The site on UPF0102 protein KVU_2584 poses a problem of mixed chemistry. A short helix sets charged side chains beside aromatic ones, and nearby lie aliphatic strand residues and a largely hydrophobic C-terminal tail. A binder has to cover this greasy surface while accommodating the charges and backbone groups around it.

Target sequence: MTDLRMTGGLRNHLQGAAAEAAVLRHYEALGARLLHSRWRGRAGEIDLILQQGDLTIFVEVKSAASFDRAAFSIQPGQAARILRAAEEFMAGRLADLRIDLALVDGQGHVHVIENAFFA

Starting nanobody (VHH): ELQLVESGGGLVQAGGSLTVSCAASGFTLSDYATGWSRQAPGKERELVAYINSGGRTIYEDTVKGRFTISRDNAKNTLYLQMNSLKPEDTAMYYCARVTIGRRLRIYWGQGTQVTVSG

Co-folded model of the target and the binder:
Amino acid sequence: MTDLRMTGGLRNHLQGAAAEAAVLRHYEALGARLLHSRWRGRAGEIDLILQQGDLTIFVEVKSAASFDRAAFSIQPGQAARILRAAEEFMAGRLADLRIDLALVDGQGHVHVIENAFFA
Amino acid sequence: ELQLVESGGGLVQAGGSLTVSCAASGFTLSDYATGWSRQAPGKERELVAYINSGGRTIYEDTVKGRFTISRDNAKNTLYLQMNSLKPEDTAMYYCARVTIGRRLRIYWGQGTQVTVSG
């Protein structure tokens, strides 16, 4: 095992936390506040849950060396799983929600796609 | 209308070679980031290689030096030439197009099975 491979899991964790922090700063600049980080429901985990006025925003964060690389890491069916988890969080409340994808490149640039999975 | 159709999978012995193809219709391959992912039983789908919109090829470390991605723009077809195949390369291989804009759109083919026997 090489030094890079032995520490790869730890480096990925630290990069994931840094990516989530960069995404959080992006949303805070727009007036949103953090409700939860890494919230776990029965249908799965949601990376960030934010509130902006009456809107609850559920964010999936993907990071890689480039935005294209990050997007290729999205799994089939992930949109449906995130939606089910978001509906669980809302507990049947009739409130506005939005599901976003935040892509983070190797330099920490953030590209947000609002309503990323739905028409 | 938009379709990605993979072909060329099969059974191959360890150390062998195989080329898989992806015929695209409904769009021009060279206008988009397109590539190959694979999914082994019980595992998540993982990227193998892609060509970005600028035409540069990018490979995951596990396949560098063994696999070659290419395209034939006249045939609107994407290829993955796989050499020095190992049993751990056994997977369903999927062609994909990714578009990052106002909406994320990922188009997957139905896949072609590659089985590498030791």

All structures and binding effects here are inferred by computation, not observed in experiments. Numbering runs sequentially along each chain rather than by an antibody scheme. Each design mutates the best binder so far, the incumbent, and is compared with it.

## Design 1: position 104

In CDR3, p.Leu104Asp ranks far worse than the starting nanobody. The leucine rests against target Ile74 and Leu101, whereas the aspartate variant cannot be placed with confidence. Burying a carboxylate among hydrocarbons probably costs too much in desolvation.

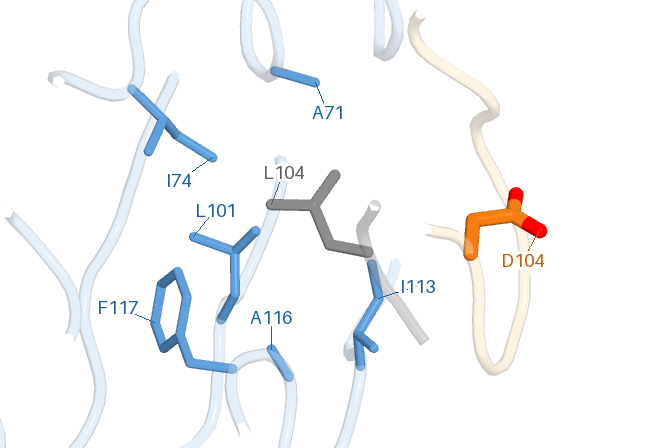
The p.Leu104Asp variant is laid onto the earlier pose, with the old side chain gray, the new one orange, and target residues including Ile74 and Leu101 blue. Here and below, any dashes link polar atoms that lie close in one sampled model; the text counts only contacts that most of the models share.

## Design 2: position 104

Predicted binding is also far weaker with p.Leu104Tyr. No reliable pose replaces the one in which leucine meets target Ile74 and Leu101. Tyrosine is uncharged, so its bulk or its hydroxyl is the likelier difficulty.

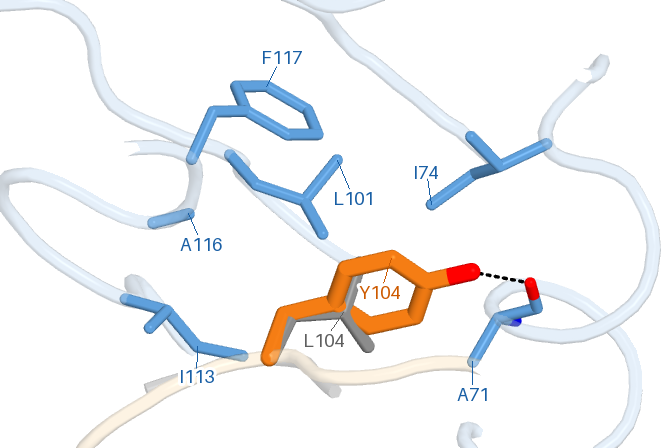
The p.Leu104Tyr site is shown with target Ile74, Leu101 and Phe117.

## Design 3: positions 50, 52 and 103

Together, p.Tyr50Ala and p.Asn52Ser in CDR2 and p.Arg103Leu in CDR3 greatly underperform in silico. In the incumbent, Tyr50 hydrogen-bonds to target Ser66 and lies against Asp68, Arg69 and Phe72. Binder Asn52 only grazes target Asp68, while binder Arg103 hydrogen-bonds to the target backbone at Phe118. The variant has no dependable pose, and the three effects cannot be separated.

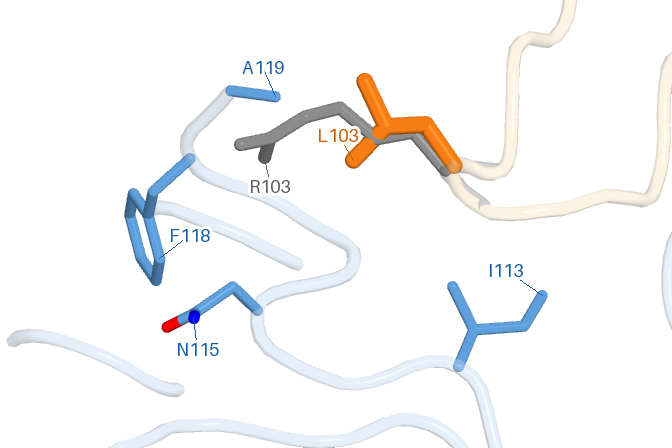
The p.Arg103Leu mutation appears with target Ile113, Asn115, Phe118 and Ala119.

## Design 4: positions 33, 50 and 106

Combining p.Ala33Asp, p.Tyr50Ser and p.Ile106Leu is predicted to destabilize the complex severely. Ala33 in CDR1 brushes target Asp68 and Phe72, so an aspartate there could meet a like charge. Serine gives up the Tyr50 ring, and leucine reshapes a CDR3 side chain that touches target Ile74. Without a trustworthy pose, these remain conjectures about the cause.

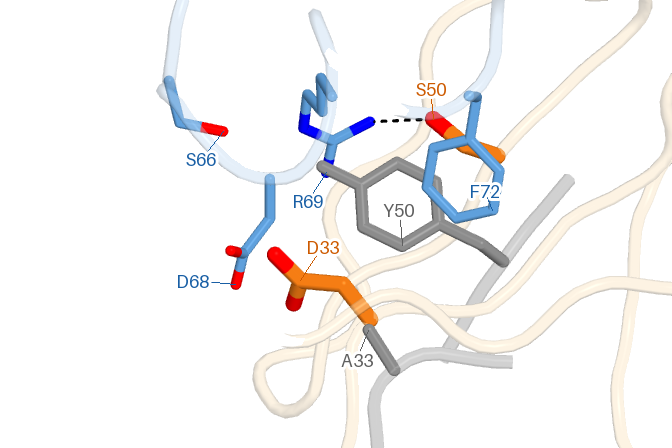
The p.Tyr50Ser and p.Ala33Asp mutations are drawn with target Ser66, Asp68, Arg69 and Phe72.

## Design 5: position 104

With p.Leu104Val, the binder ranks better and becomes the incumbent. Valine keeps the contacts with target Ile74 and Leu101, adds Ala116 and Phe117, and forms a backbone-to-backbone hydrogen bond with Ala116. Binder Arg103 now lies against target Asn115 and Ala116, and binder Arg105 hydrogen-bonds to the latter's backbone, although binder Ile100 leaves target Asp68. A short, β-branched hydrophobe plausibly lets CDR3 lie extended along the tail more easily than leucine, tyrosine or aspartate does.

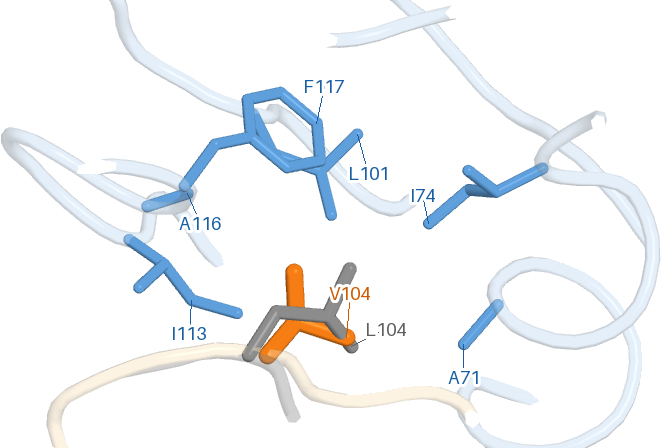
The p.Leu104Val site is shown with target Ile74, Leu101, Ala116 and Phe117.

## Design 6: position 98

Predicted binding is stronger with p.Val98Leu in CDR3, and the mutation is carried forward. Valine reaches only target Phe72, while leucine also reaches Asp68 and Ala71, suggesting that the extra carbon fills space beside the helix. Elsewhere, binder Ile106 shifts from target Ile74 to Phe72, binder Arg103 settles against target Phe118, and binder Ile100 loses target Leu103.

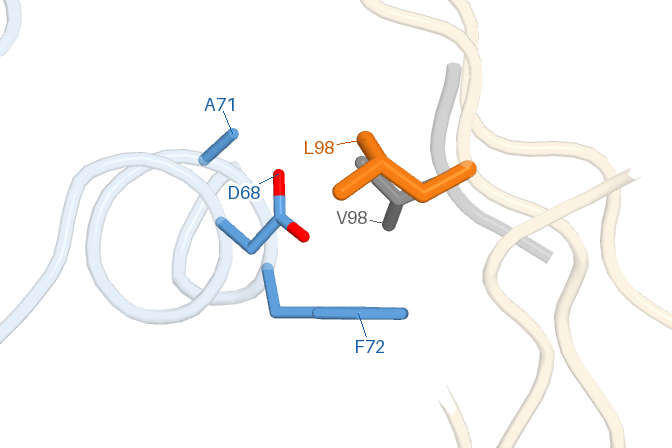
The p.Val98Leu mutation appears with target Asp68, Ala71 and Phe72.

## Design 7: position 58

In CDR2, p.Ile58Ser ranks about the same and is not retained. Isoleucine has no lasting target contact. Serine hydrogen-bonds to target Arg69, but that arginine loses its salt bridge to binder Glu60, so one polar interaction may simply replace another.

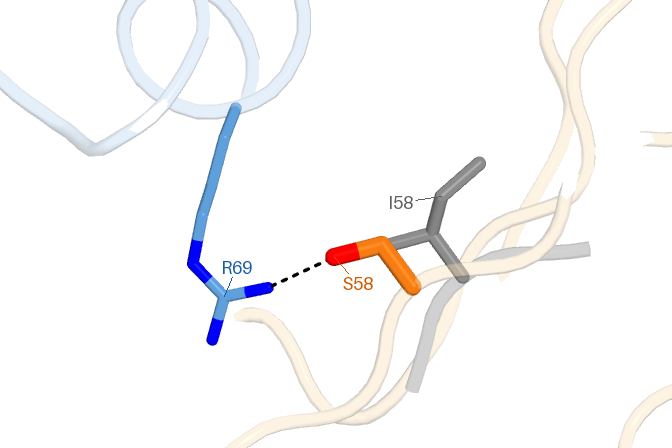
The p.Ile58Ser site is drawn with target Arg69.

## Design 8: position 50

Predicted binding is essentially unchanged by p.Tyr50Glu, so tyrosine stays. Glutamate still touches target Phe72, but loses the hydrogen bond to Ser66 and brings a like charge near Asp68. New contacts may compensate: binder Ile58, Ala96 and Ile106 meet target Arg69, Phe72 and Ile74, respectively. The tyrosine is dispensable in this background, a reason not to blame its loss alone for designs 3 and 4.

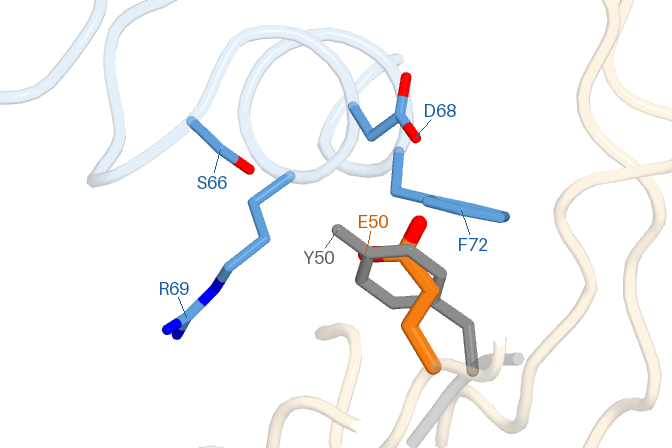
The p.Tyr50Glu mutation is shown with target Ser66, Asp68, Arg69 and Phe72.

## Design 9: position 98

The p.Leu98Tyr variant underperforms the incumbent in silico by a wide margin. Leucine fits against target Asp68, Ala71 and Phe72. With tyrosine the binder takes a different pose, in which the new residue hydrogen-bonds to target Glu87 and touches Phe118. The ring is probably too large for the original space.

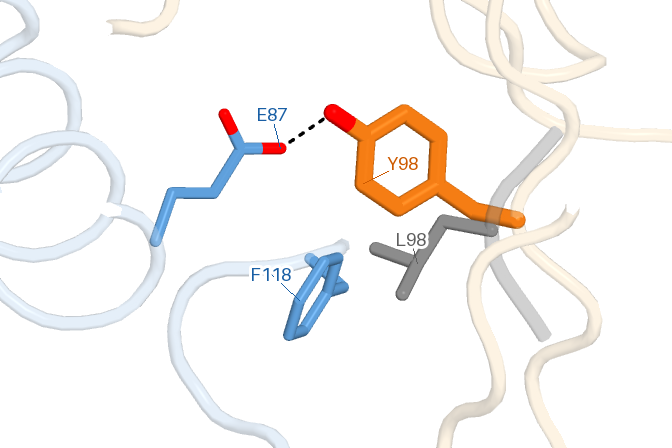
The old binder is laid onto the new pose of p.Leu98Tyr, with target Glu87 and Phe118.

## Design 10: positions 56, 98 and 104

A design carrying p.Arg56Ile, p.Leu98Ile and p.Val104Leu ranks far worse. Position 56 in CDR2 has no persistent target contact either way. Ile98 keeps target Ala71 and Phe72 but loses Asp68. Leu104 touches target Ile74 in place of Leu101 and Phe117, and the backbone bond to Ala116 disappears, as do the hydrogen bonds from binder Arg103 and Arg105 to the tail. This resembles design 5 in reverse, though the other mutations may contribute.

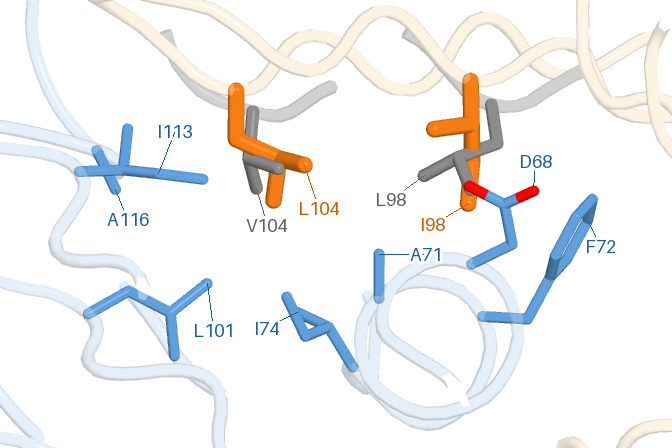
The p.Val104Leu and p.Leu98Ile mutations appear with target Ala71, Phe72, Ile74, Leu101 and Ala116.

## Design 11: positions 58, 100 and 105

Predicted binding is weaker with p.Ile58Ser, p.Ile100Val and p.Arg105Pro. Ser58 again hydrogen-bonds to target Arg69, and binder position 100 trades target Ala71 for Leu103. Proline touches target Ile74, Leu101 and Phe117 but cannot donate the arginine's hydrogen bonds to the Ala116 and Phe117 backbone. Binder Val104 also loses target Leu101 and its backbone bond to Ala116. Disturbed pairing with the tail may outweigh the new packing.

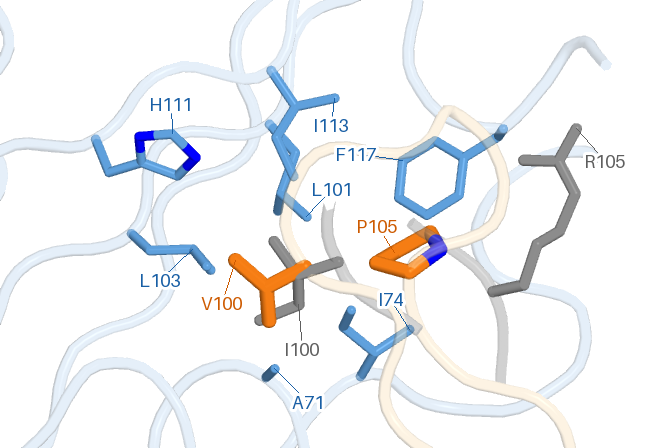
The p.Arg105Pro and p.Ile100Val mutations are drawn with target Ala71, Ile74, Leu101, Leu103 and Phe117.

## Design 12: positions 53, 99 and 103

The combination of p.Ser53Arg, p.Thr99Glu and p.Arg103Met is predicted to stabilize the complex, and all three pass into the incumbent. Binder positions 53 and 99 have no sustained target contact before or after. Arg103 touches target Ala116 and Phe118 and hydrogen-bonds to the latter's backbone, whereas methionine lies along Phe117, Phe118 and Ala119. Binder Ala33 gains target Phe72, and binder Arg105 loses its bond to target Ala116. A flexible thioether suits aromatic neighbors, but this comparison cannot credit methionine alone.

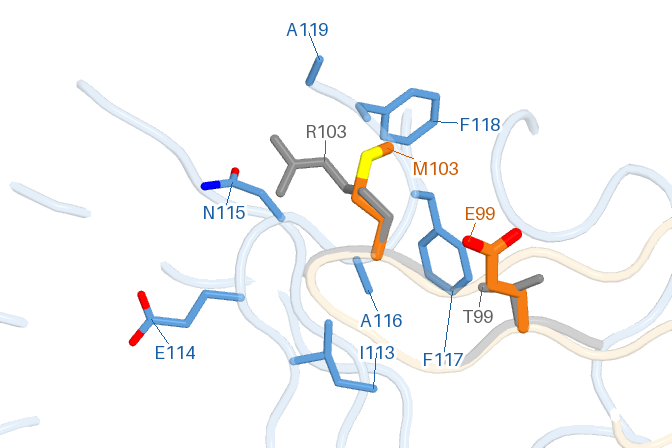
The p.Arg103Met and p.Thr99Glu mutations are shown with target residues Ile113 through Ala119.

## Design 13: positions 50, 102 and 106

With p.Tyr50Asn, p.Arg102Leu and p.Ile106Arg, the binder ranks far worse. No convincing pose emerges. In the incumbent, Tyr50 covers the target helix, Arg102 skims target Ile113 and Glu114, and Ile106 rests on target Phe72 and Ile74. Placing a charge on that hydrophobic pair is a plausible cause, but is not tested alone.

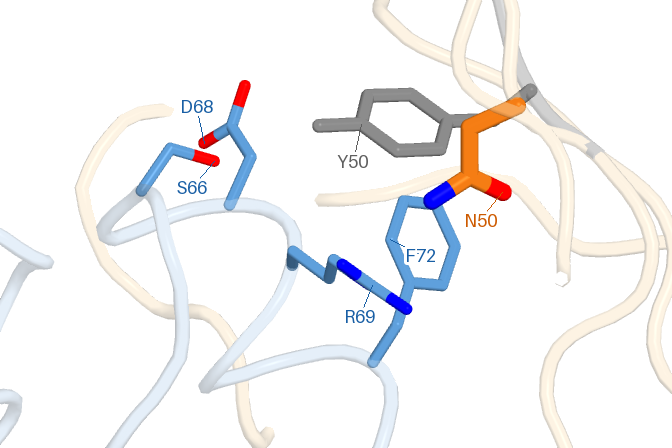
The variant containing p.Tyr50Asn is laid onto the earlier pose, with target Ser66, Asp68, Arg69 and Phe72.

## Design 14: position 105

In silico, p.Arg105Ser performs on a par with the incumbent, which stands. Arg105 no longer holds the target consistently in this background, and neither does serine, so there appears to be little to lose.

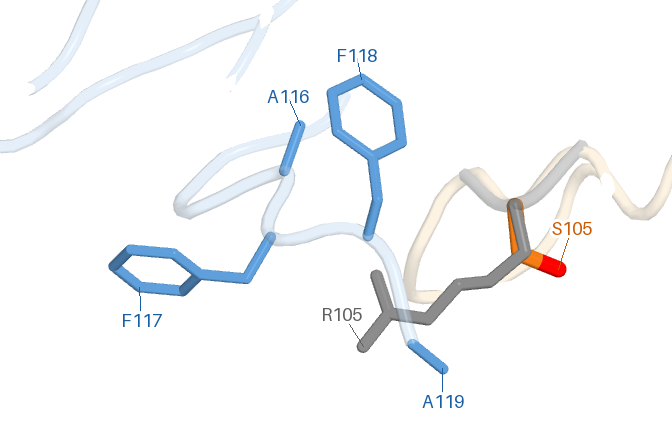
The p.Arg105Ser site appears with target Ala116, Phe117, Phe118 and Ala119.

## Design 15: position 98

The reversion p.Leu98Val makes predicted binding far weaker. Valine retains target Phe72 but not Asp68 or Ala71, and binder Ala33 loses target Phe72. New contacts from binder Ile100 to target Phe67 and Leu103 apparently do not compensate. As in design 6, leucine's reach seems to matter.

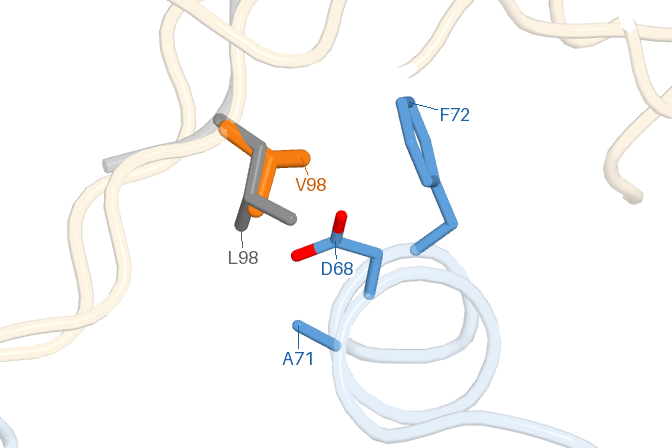
The p.Leu98Val mutation is drawn with target Asp68, Ala71 and Phe72.

## Design 16: position 103

The reversion p.Met103Arg ranks about level, so methionine stays. Arginine keeps only target Ala119, giving up Phe117 and Phe118. Methionine's extra packing therefore does not by itself explain the gain in design 12. Binder Arg53 or Glu99 may contribute, but the contacts do not show how.

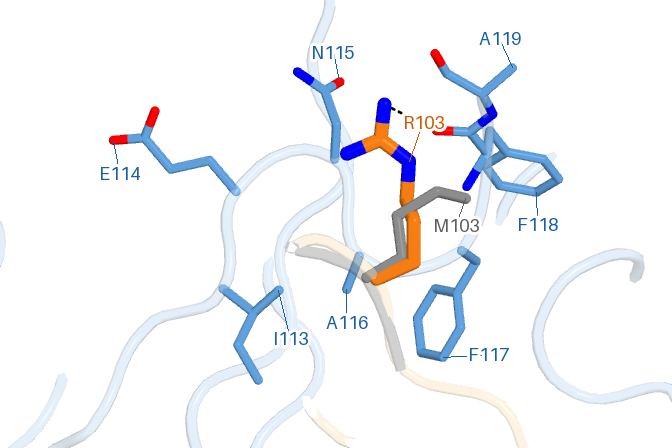
The p.Met103Arg site is shown with target residues Ile113 through Ala119.

## What the target asks of a binder

The best overall is design 12, which ranks far better than the start and has a confidently predicted interface. It carries p.Ser53Arg, p.Val98Leu, p.Thr99Glu, p.Arg103Met and p.Leu104Val.

Final sequence: ELQLVESGGGLVQAGGSLTVSCAASGFTLSDYATGWSRQAPGKERELVAYINRGGRTIYEDTVKGRFTISRDNAKNTLYLQMNSLKPEDTAMYYCARLEIGRMVRIYWGQGTQVTVSG

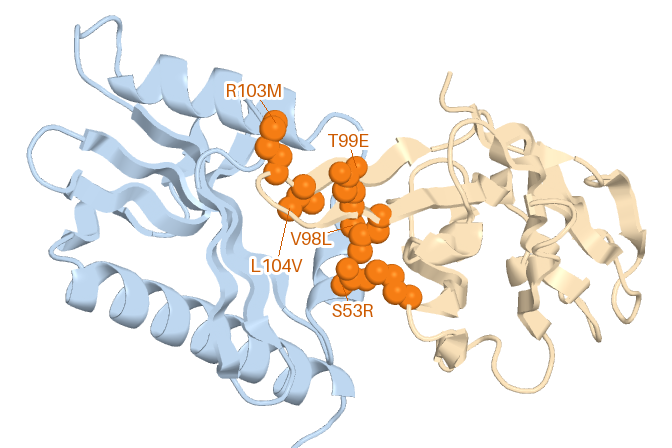
The whole final complex shows the target in pale blue and the binder in pale orange, with side chains that differ from the start as orange spheres.

The predictions favor a binder that engages both helix and tail with well-sized aliphatic side chains. The clearest preferences are leucine at binder position 98, against target Asp68, Ala71 and Phe72, and valine at 104, against target Leu101 and Ile113 with its backbone paired to Ala116.

Around these, binder Ala33, Leu47, Tyr50 and Ile106 gather on target Phe72. In the framework, Glu60 forms a salt bridge with target Arg69, and Glu44 and Arg45 meet the target loop at Gln75. There is latitude at binder position 50 for tyrosine or glutamate, at 58 for isoleucine or serine, at 103 for methionine or arginine, and at 105 for arginine or serine.

The predictions disfavor valine or tyrosine at binder position 98, and aspartate, tyrosine or the longer leucine at 104. Proline at 105, arginine at 106 and aspartate at 33 also deserve caution, although each appears only alongside other mutations.